Client: How does a binder cover a greasy patch whose rim carries both positive and negative charges? That is the problem at this site on a bacterial PqqD family protein, and my starting point is a nanobody.

Target: MNKRYKGEEKMINMYGIVPRPCVLSETDSDGKIVLLKPKFKSAFTLKFLAPLSRHKDYKIHLDEVGSAIWKRIDGKMNTGKIAEEISREFGDNVDPVFERVGTFIQQLKYAKLIEY

Starting nanobody: DVQLVESGGGVVQPGGSLRLSCVASGYTFDFKKMGWYRQAPGKEREKVAHIKLSGSTNYADSAKGRFTISRDESKNTVYLQMNSLRPEDTAAYYCRADPEFINEEYWGQGTLVTVSS

Predicted structure:
């Protein structure tokens, strides 16, 4: 069994994935990203229920690394390149960077915060 | 939408053992760290133990040698094996989970452990 080839195939697959945001975001006072996930998803719910709510969005506060990843999710940069840049920015603190970034990207897609 | 549910608390005599479980459910990101805290009557909540995604563990001095934290392969369940229990271990025990890359923390409702004769 050749683990090197499996690792290379996983990394190649990440280079084919170009994520883009599905939600708005804002930057907090510390320069970190806050994702604004709509509380109401359907056109009916948004039209009739959202005006009754004090808050129409769930806020998801990203930490320093999560914010750096999100800033590169722009519909142009592929996930492999994102992982490379995160590795350069944060060094050994994010190892294994391809696995951790790739997993986070998949979880963002599952949560419908991004698409690809 | 994360929910942490603790179980395994109860009443036990000094020297006894209990195993606490905490199951994370609902939509979740991976947890970089999960752990156990406790709060005795009239005291502040204090860390007992944590386990990181890497498998690295950390214990409060009061827990070393008696308590073992572990995590199942799914990464959404954490355990605290408590041996050689003492009356001073009597407390509400709370599960905590810290997601990766997200600046939030999640807490369970707690499970009561009573150590008395």
């Amino acid at each position: 069994m050749n683990k090197r080839y499996k690792g290379e195939e996983k990394m190649i697959n990440m280079y084919g994935i170009v994520p883009r945001p599905c939600v708005l975001s804002e930057t907090d006072s510390d320069g970190k990203i806050v994702l604004l996930k709509p509380k109401f998803k359907s056109a009916f719910t948004l039209k009739f229920l959202a005006p009754l709510s004090r808050h129409k969005d769930y806020k998801i506060h990203l930490d320093e690394v999560g914010s750096a990843i999100w800033k590169r999710i722009d519909g142009k940069m592929n996930t492999g390149k994102i992982a490379e840049e995160i590795s350069r920015e944060f060094g050994d603190n994010v190892d294994p960077v391809f696995e951790r970034v790739g997993t986070f990207i998949q979880q963002l897609k599952y949560a419908k915060l991004i698409e690809y | 939408d994360v929910q942490l549910v603790e179980s395994g608390g109860g009443v036990v005599q000094p020297g006894g053992s209990l195993r606490l479980s905490c199951v994370a459910s609902g939509y979740t990101f991976d947890f970089k760290k999960m752990g156990w805290y406790r709060q005795a009557p009239g005291k502040e909540r204090e860390k007992v133990a944590h386990i990181k995604l890497s498998g690295s563990t950390n214990y409060a001095d009061s827990a070393k040698g008696r308590f073992t934290i572990s995590r199942d392969e799914s990464k959404n369940t954490v355990y605290l094996q408590m041996n050689s229990l003492r009356p001073e271990d009597t407390a509400a025990y709370y599960c905590r989970a810290d997601p990766e890359f997200i600046n939030e923390e999640y807490w369970g409702q707690g499970t009561l452990v009573t150590v008395s004769s």

Consultant: It has to bury the nonpolar surface while finding partners for the polar groups it shields from water. Every structure and binding effect I describe is computed, not measured. Numbering runs sequentially along each chain, without an antibody scheme.

At the start, binder Phe101 in CDR3 sits against target Val65, Gly66, Ile69, Arg100 and Phe104, while binder Phe29 and Ile102 also touch that phenylalanine. The backbones of binder Phe101 and Asn103 hydrogen-bond to those of target Asp63 and His61. Binder Lys32 and Glu100 form salt bridges with target Asp63 and Arg100, respectively.

Client: With that as the baseline, what does N103D do?

Consultant: Predicted affinity is essentially unchanged, so the baseline stays. Binder Asp103 keeps the asparagine's contacts with target His61 and Asp63 and adds a salt bridge to the target's own Lys32, while binder Tyr27 loses touch with target Ala111. A new ion pair does not automatically pay.

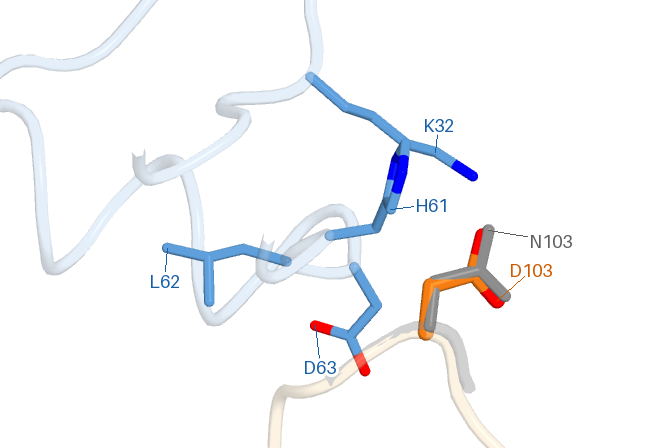
N103D beside target Lys32, His61 and Asp63, with the old side chain gray, the new one orange and target residues blue. Here and below, any dashes link polar atoms that lie close in one sampled model; the description keeps to bonds found in a majority of the models.

Client: What about Y27T+F101Q?

Consultant: That is a large predicted loss, and the nanobody cannot be placed reliably. Binder Tyr27 in CDR1 ordinarily meets target Gln107, Tyr110 and Ala111, and Phe101 covers the nonpolar patch. A polar glutamine plausibly suits that patch poorly, though the two mutations are not separated.

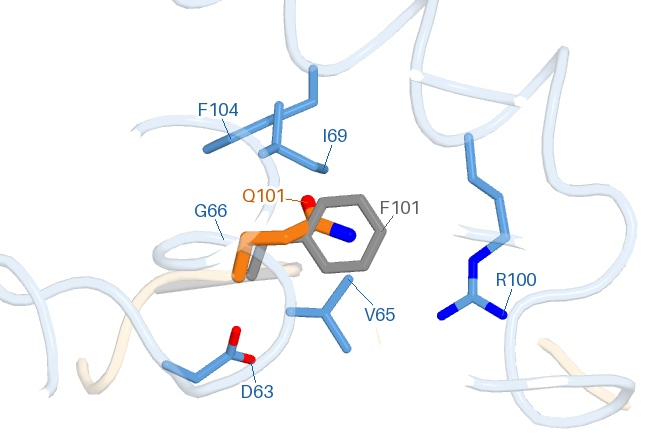
F101Q among target Val65, Gly66, Ile69 and Phe104.

Client: And D30R+E100D+E104K?

Consultant: The modelled interaction gets stronger, and this design becomes the baseline. In CDR1, Arg30 gives up the aspartate's side-chain hydrogen bond to target Gln107 but keeps the backbone one, rests on target Thr103 and pairs with target Glu99. In CDR3, the shorter Asp100 still bridges to target Arg100, while Lys104 has no lasting contact where the glutamate grazes target residues 59 to 61.

Binder Leu53 also comes to rest on target Arg100, and binder Tyr27 leaves target Ala111. The new charge pair is a tempting explanation, but the credit belongs to the set.

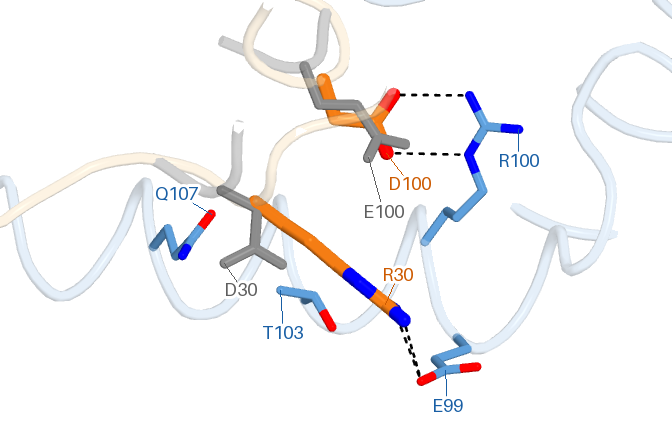
D30R and E100D with target Glu99, Arg100, Thr103 and Gln107.

Client: How does N58D+N103D+K104G fare?

Consultant: Predicted affinity falls. Binder Asp103 reaches target Lys32 but also lies close to the like charge of target Asp63, and binder Thr28 loses a backbone hydrogen bond to target Gln107. Binder positions 58 and 104 have no stable contact before or after. Repulsion or a loop loosened by glycine might contribute.

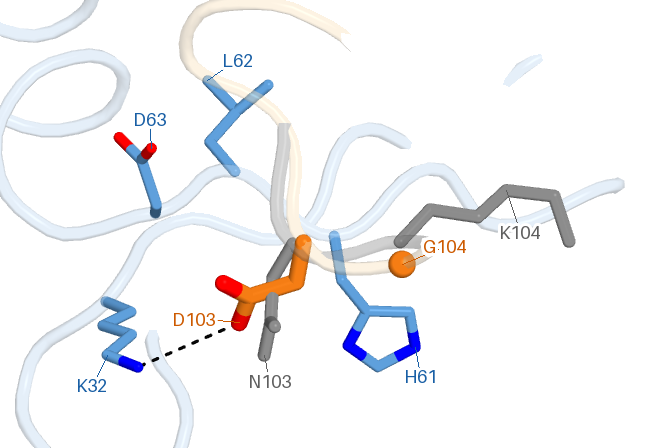
N103D and K104G near target Lys32, His61 and Asp63.

Client: What does N103D alone do on the present baseline?

Consultant: Here it brings a predicted gain, and it is carried forward. Binder Asp103 adds the salt bridge to target Lys32 while preserving the contacts with target His61 and Asp63. Those same contacts bring no benefit in the starting design, so the mutation's value seems to depend on the surrounding sequence, in a way they don't explain.

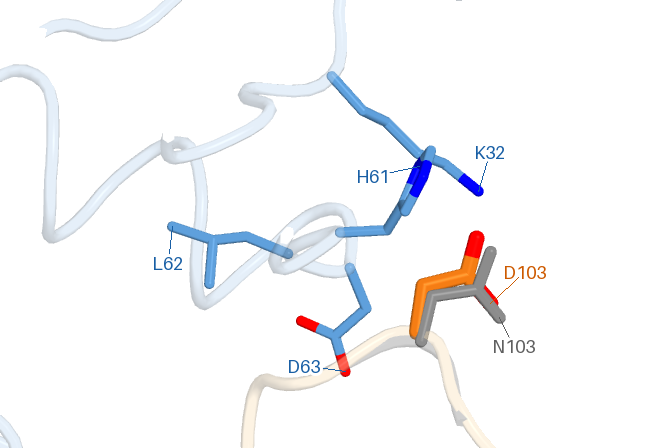
N103D with target Lys32, His61, Leu62 and Asp63.

Client: What comes of Y27A+D98L?

Consultant: Predicted affinity rises, and both mutations join the baseline. By this stage binder Tyr27 has no persistent target contact, and neither has its replacement, nor either residue at CDR3 position 98. The contacts leave this result unexplained; an effect on loop shape is only a guess.

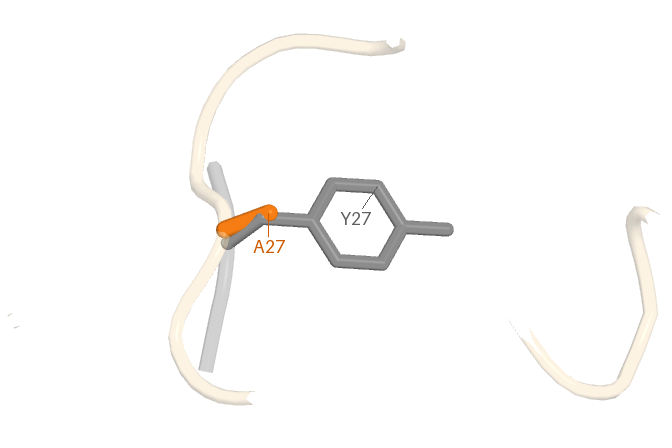
Y27A, with no target residue close enough to be drawn.

Client: And F31L+D103N?

Consultant: The modelled interaction holds about level, and the baseline is unchanged. Binder position 31 in CDR1 makes no regular contact either way. Asn103 gives up the bridge to target Lys32, binder Leu53 leaves target Arg100, and binder Lys32 comes near that arginine's like charge. These changes look unfavorable, so either they cost little here or Leu31 compensates indirectly.

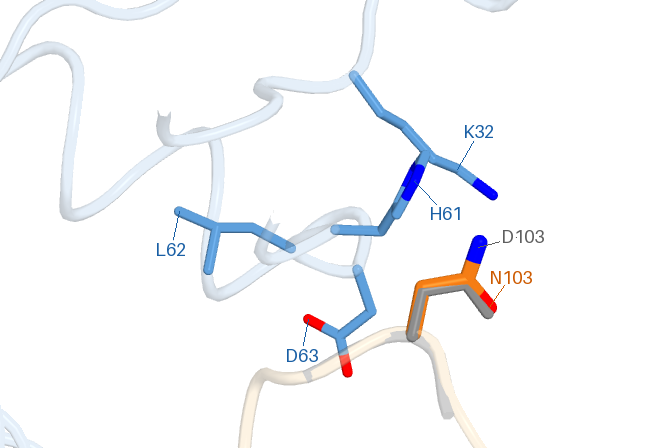
D103N beside target Lys32, His61 and Asp63.

Client: What happens with T28L+D100S?

Consultant: Predicted affinity falls sharply. Binder position 28 only brushes the target with either side chain. Ser100 cannot make the aspartate's salt bridge to target Arg100, and binder Leu53 loses that arginine too. Leaving the charge unpaired is the likelier cause, although Leu28 may share the blame.

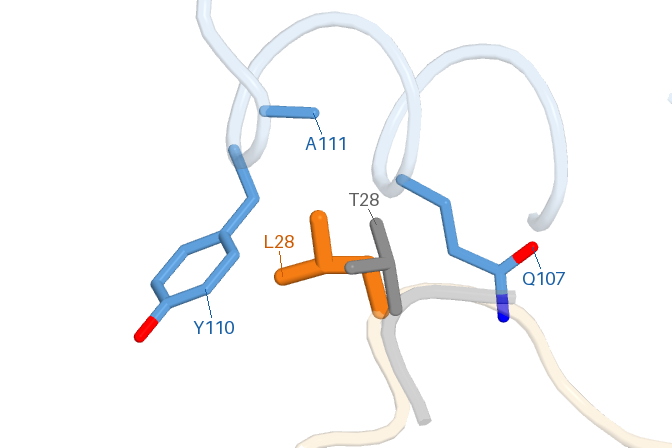
T28L near target Gln107, Tyr110 and Ala111.

Client: How about I102R+D103N?

Consultant: The modelled interaction gets much weaker, with no dependable bound arrangement. In the baseline, binder Ile102 lies against target Phe104 and binder Asp103 pairs with target Lys32. Since D103N is tolerated alongside F31L, suspicion falls on putting a long, charged arginine at a nonpolar contact.

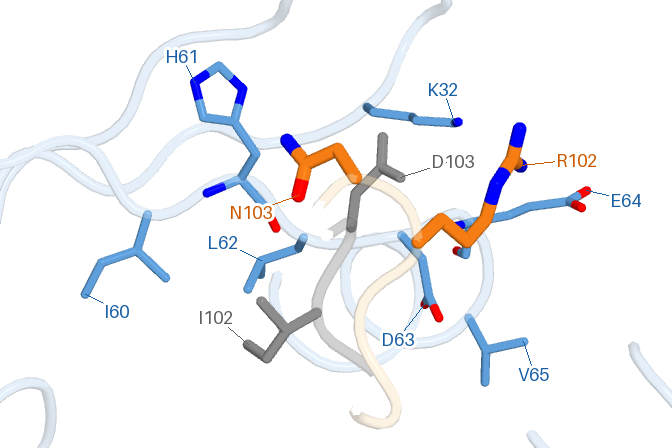
I102R+D103N laid onto the earlier design's pose, near target Lys32, Ile60, His61 and Asp63.

Client: What does L53F do?

Consultant: It gives a large predicted loss. In CDR2, Leu53 touches only target Arg100, whereas the phenylalanine also reaches target Glu99 and Thr103. More contact is not necessarily better: the ring may crowd the target residues that binder Arg30 and Asp100 pair with, though neither salt bridge is lost.

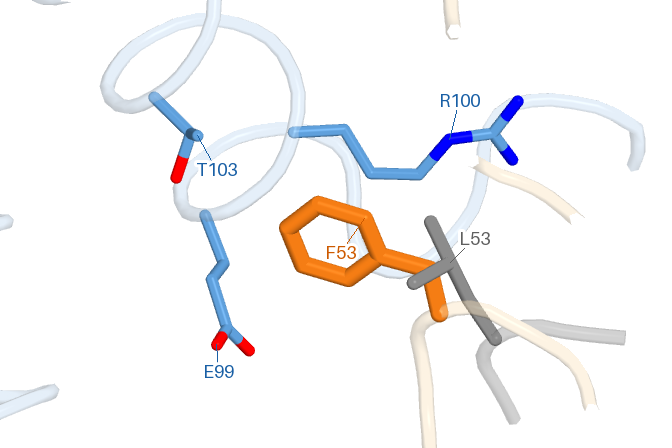
L53F against target Glu99, Arg100 and Thr103.

Client: And D103S?

Consultant: Predicted affinity falls. Binder Ser103 retains the backbone hydrogen bond with target His61 but loses both the bridge to target Lys32 and the packing against target Asp63. Binder Leu53 also slips off target Arg100. Asparagine on this baseline, alongside F31L, keeps the Asp63 contact, so size may matter as well as charge.

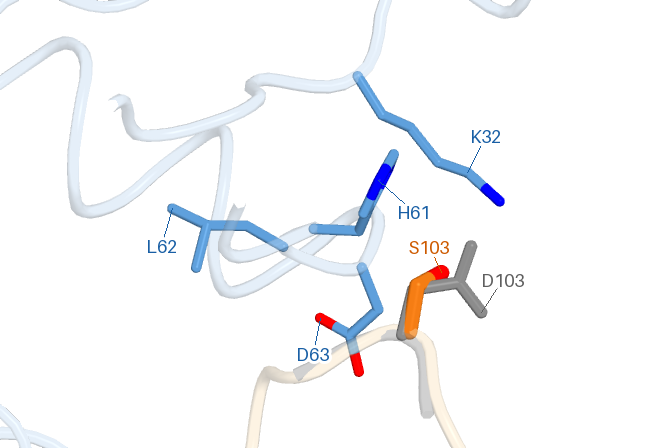
D103S with target Lys32, His61 and Asp63.

Client: Where does F29Y+L53Y+F101E lead?

Consultant: To a far weaker modelled interaction, with no trustworthy placement. The replaced binder residues all provide packing: Phe29 on target Phe104, Gln107 and Leu108, Leu53 on target Arg100, and Phe101 on the central patch. Burying glutamate there should be costly, but either tyrosine could add to the damage.

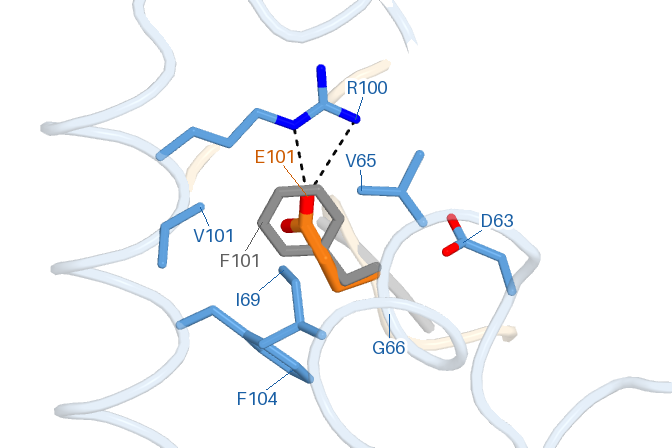
F101E among target Val65, Ile69, Arg100 and Phe104.

Client: What about R30V+F101Y+I102V?

Consultant: The predicted loss is large. Binder Val30 still touches target Thr103 but loses target Glu99 and Gln107, and the smaller Val102 merely skims target Phe104. Tyr101 keeps the ring's contacts and adds a hydrogen bond to target Asp63. Elsewhere, binder Thr28 gains one to target Gln107, while binder Phe29 loses target Leu108 and binder Asp103 its salt bridge. The added hydrogen bonds apparently cannot offset the lost packing and ion pairs.

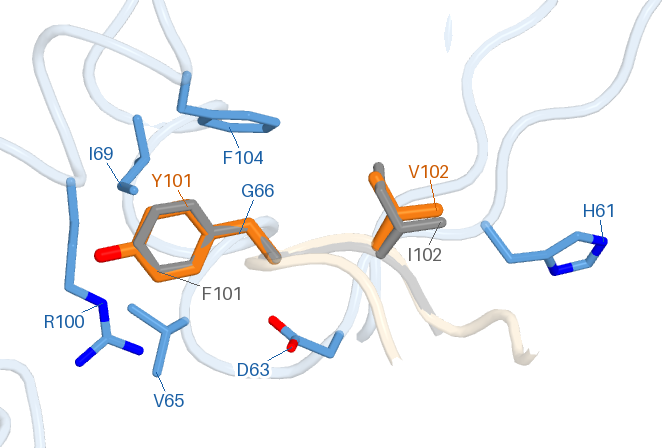
F101Y and I102V with target His61, Asp63, Val65 and Phe104.

Client: How does F101L do by itself?

Consultant: The modelled interaction gets weaker. Binder Leu101 keeps the backbone bond with target Asp63 and touches target Val65 and Phe104, but no longer Gly66, Ile69 or Arg100. Binder Arg30 loses its bond to target Gln107, and binder Leu53 its contact with target Arg100. Being nonpolar seems insufficient without the ring's reach and shape.

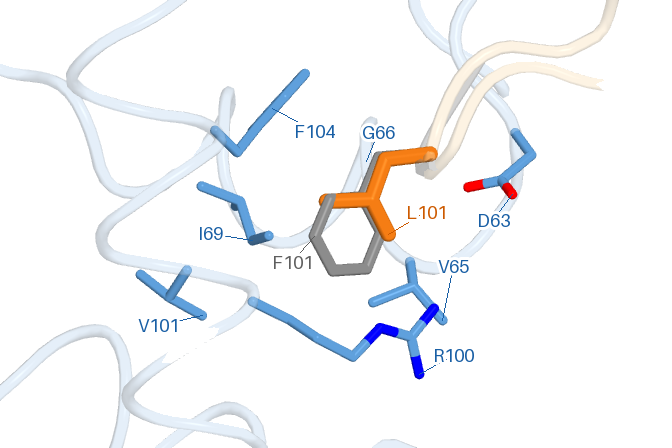
F101L among target Val65, Gly66, Ile69 and Phe104.

Client: And L53N+D100E+D103V?

Consultant: Predicted affinity falls steeply. Binder Asn53 loses hold of target Arg100, Glu100 keeps its bridge to it, and Val103 cannot pair with target Lys32. CDR1 contacts change too: binder Ala27 gains target Tyr110, but Phe29 leaves target Phe104 and Leu108, and Arg30 loses target Gln107 and meets the like-charged target Arg100. The mutations may together shift how the nanobody sits.

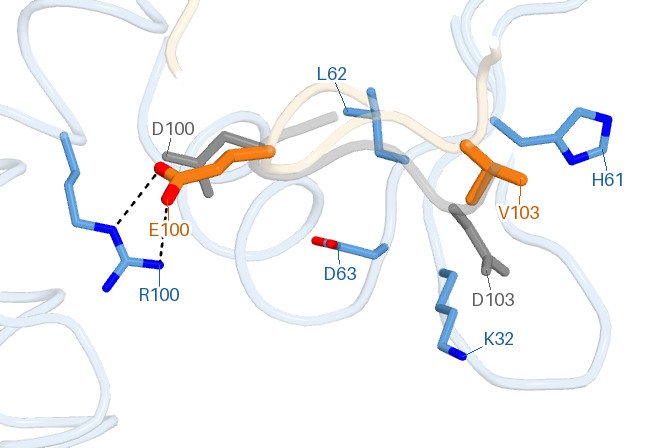
D100E and D103V near target Lys32, His61, Asp63 and Arg100.

Client: What is the result of D100E+F101W+D103N?

Consultant: A large predicted loss. Binder Trp101 reaches target Val94 and Val101 but loses Gly66. Binder Glu100 keeps its salt bridge, while Asn103 retains only target His61. Binder Phe29 trades target Phe104 and Leu108 for Tyr110, and Arg30 again loses target Gln107 and meets target Arg100. Tryptophan's bulk could be responsible, but the similar disturbance in the previous design also casts suspicion on D100E.

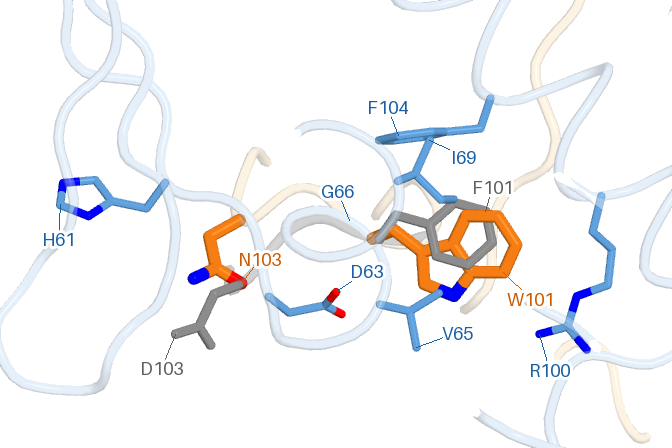
F101W and D103N with target His61, Asp63, Ile69 and Phe104.

Client: What does K32Q+F101Y give?

Consultant: The modelled interaction gets far weaker. Binder Gln32 forfeits the lysine's salt bridge to target Asp63 and only grazes target Arg100. Tyr101 keeps the phenylalanine's contacts, but binder Arg30 and Leu53 lose target Gln107 and Arg100, respectively. The missing ion pair, a hydroxyl in nonpolar surroundings, or both could account for it.

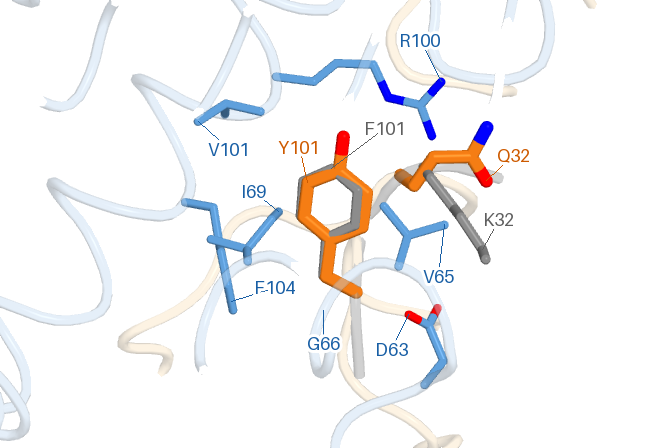
K32Q+F101Y near target Asp63, Val65, Arg100 and Phe104.

Client: Which design comes out best overall?

Consultant: The one carrying Y27A+D30R+D98L+E100D+N103D+E104K, a large predicted gain over the start.

Final nanobody: DVQLVESGGGVVQPGGSLRLSCVASGATFRFKKMGWYRQAPGKEREKVAHIKLSGSTNYADSAKGRFTISRDESKNTVYLQMNSLRPEDTAAYYCRALPDFIDKEYWGQGTLVTVSS

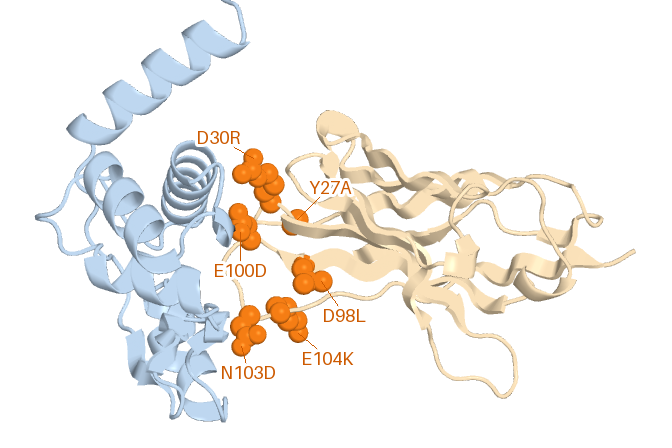
The whole final complex, with the target pale blue, the binder pale orange and side chains that differ from the start as orange spheres.

Client: So what does this target want from a binder?

Consultant: The predictions favor a closely fitted nonpolar center: binder Phe101 on the patch around target Val65, Ile69 and Phe104, supported by binder Phe29 and Ile102, with CDR3 backbone hydrogen bonds to target His61 and Asp63. Around it they favor matched charges: binder Arg30 with target Glu99, binder Lys32 with target Asp63, binder Asp100 with target Arg100 and, depending on context, binder Asp103 with target Lys32. Leucine suits binder position 53, against target Arg100. Binder Ala27 and Leu98 are favored as a pair, without direct contacts.

They argue against phenylalanine at binder position 53, leucine at 101 and serine at 103. Less directly, because the evidence comes from combined mutations, they discourage polar, charged or bulkier residues in the center and removing the charges at binder positions 30, 32 and 100. Keep the center snug and the rim's charges paired, and do not assume that an extra contact means a predicted gain.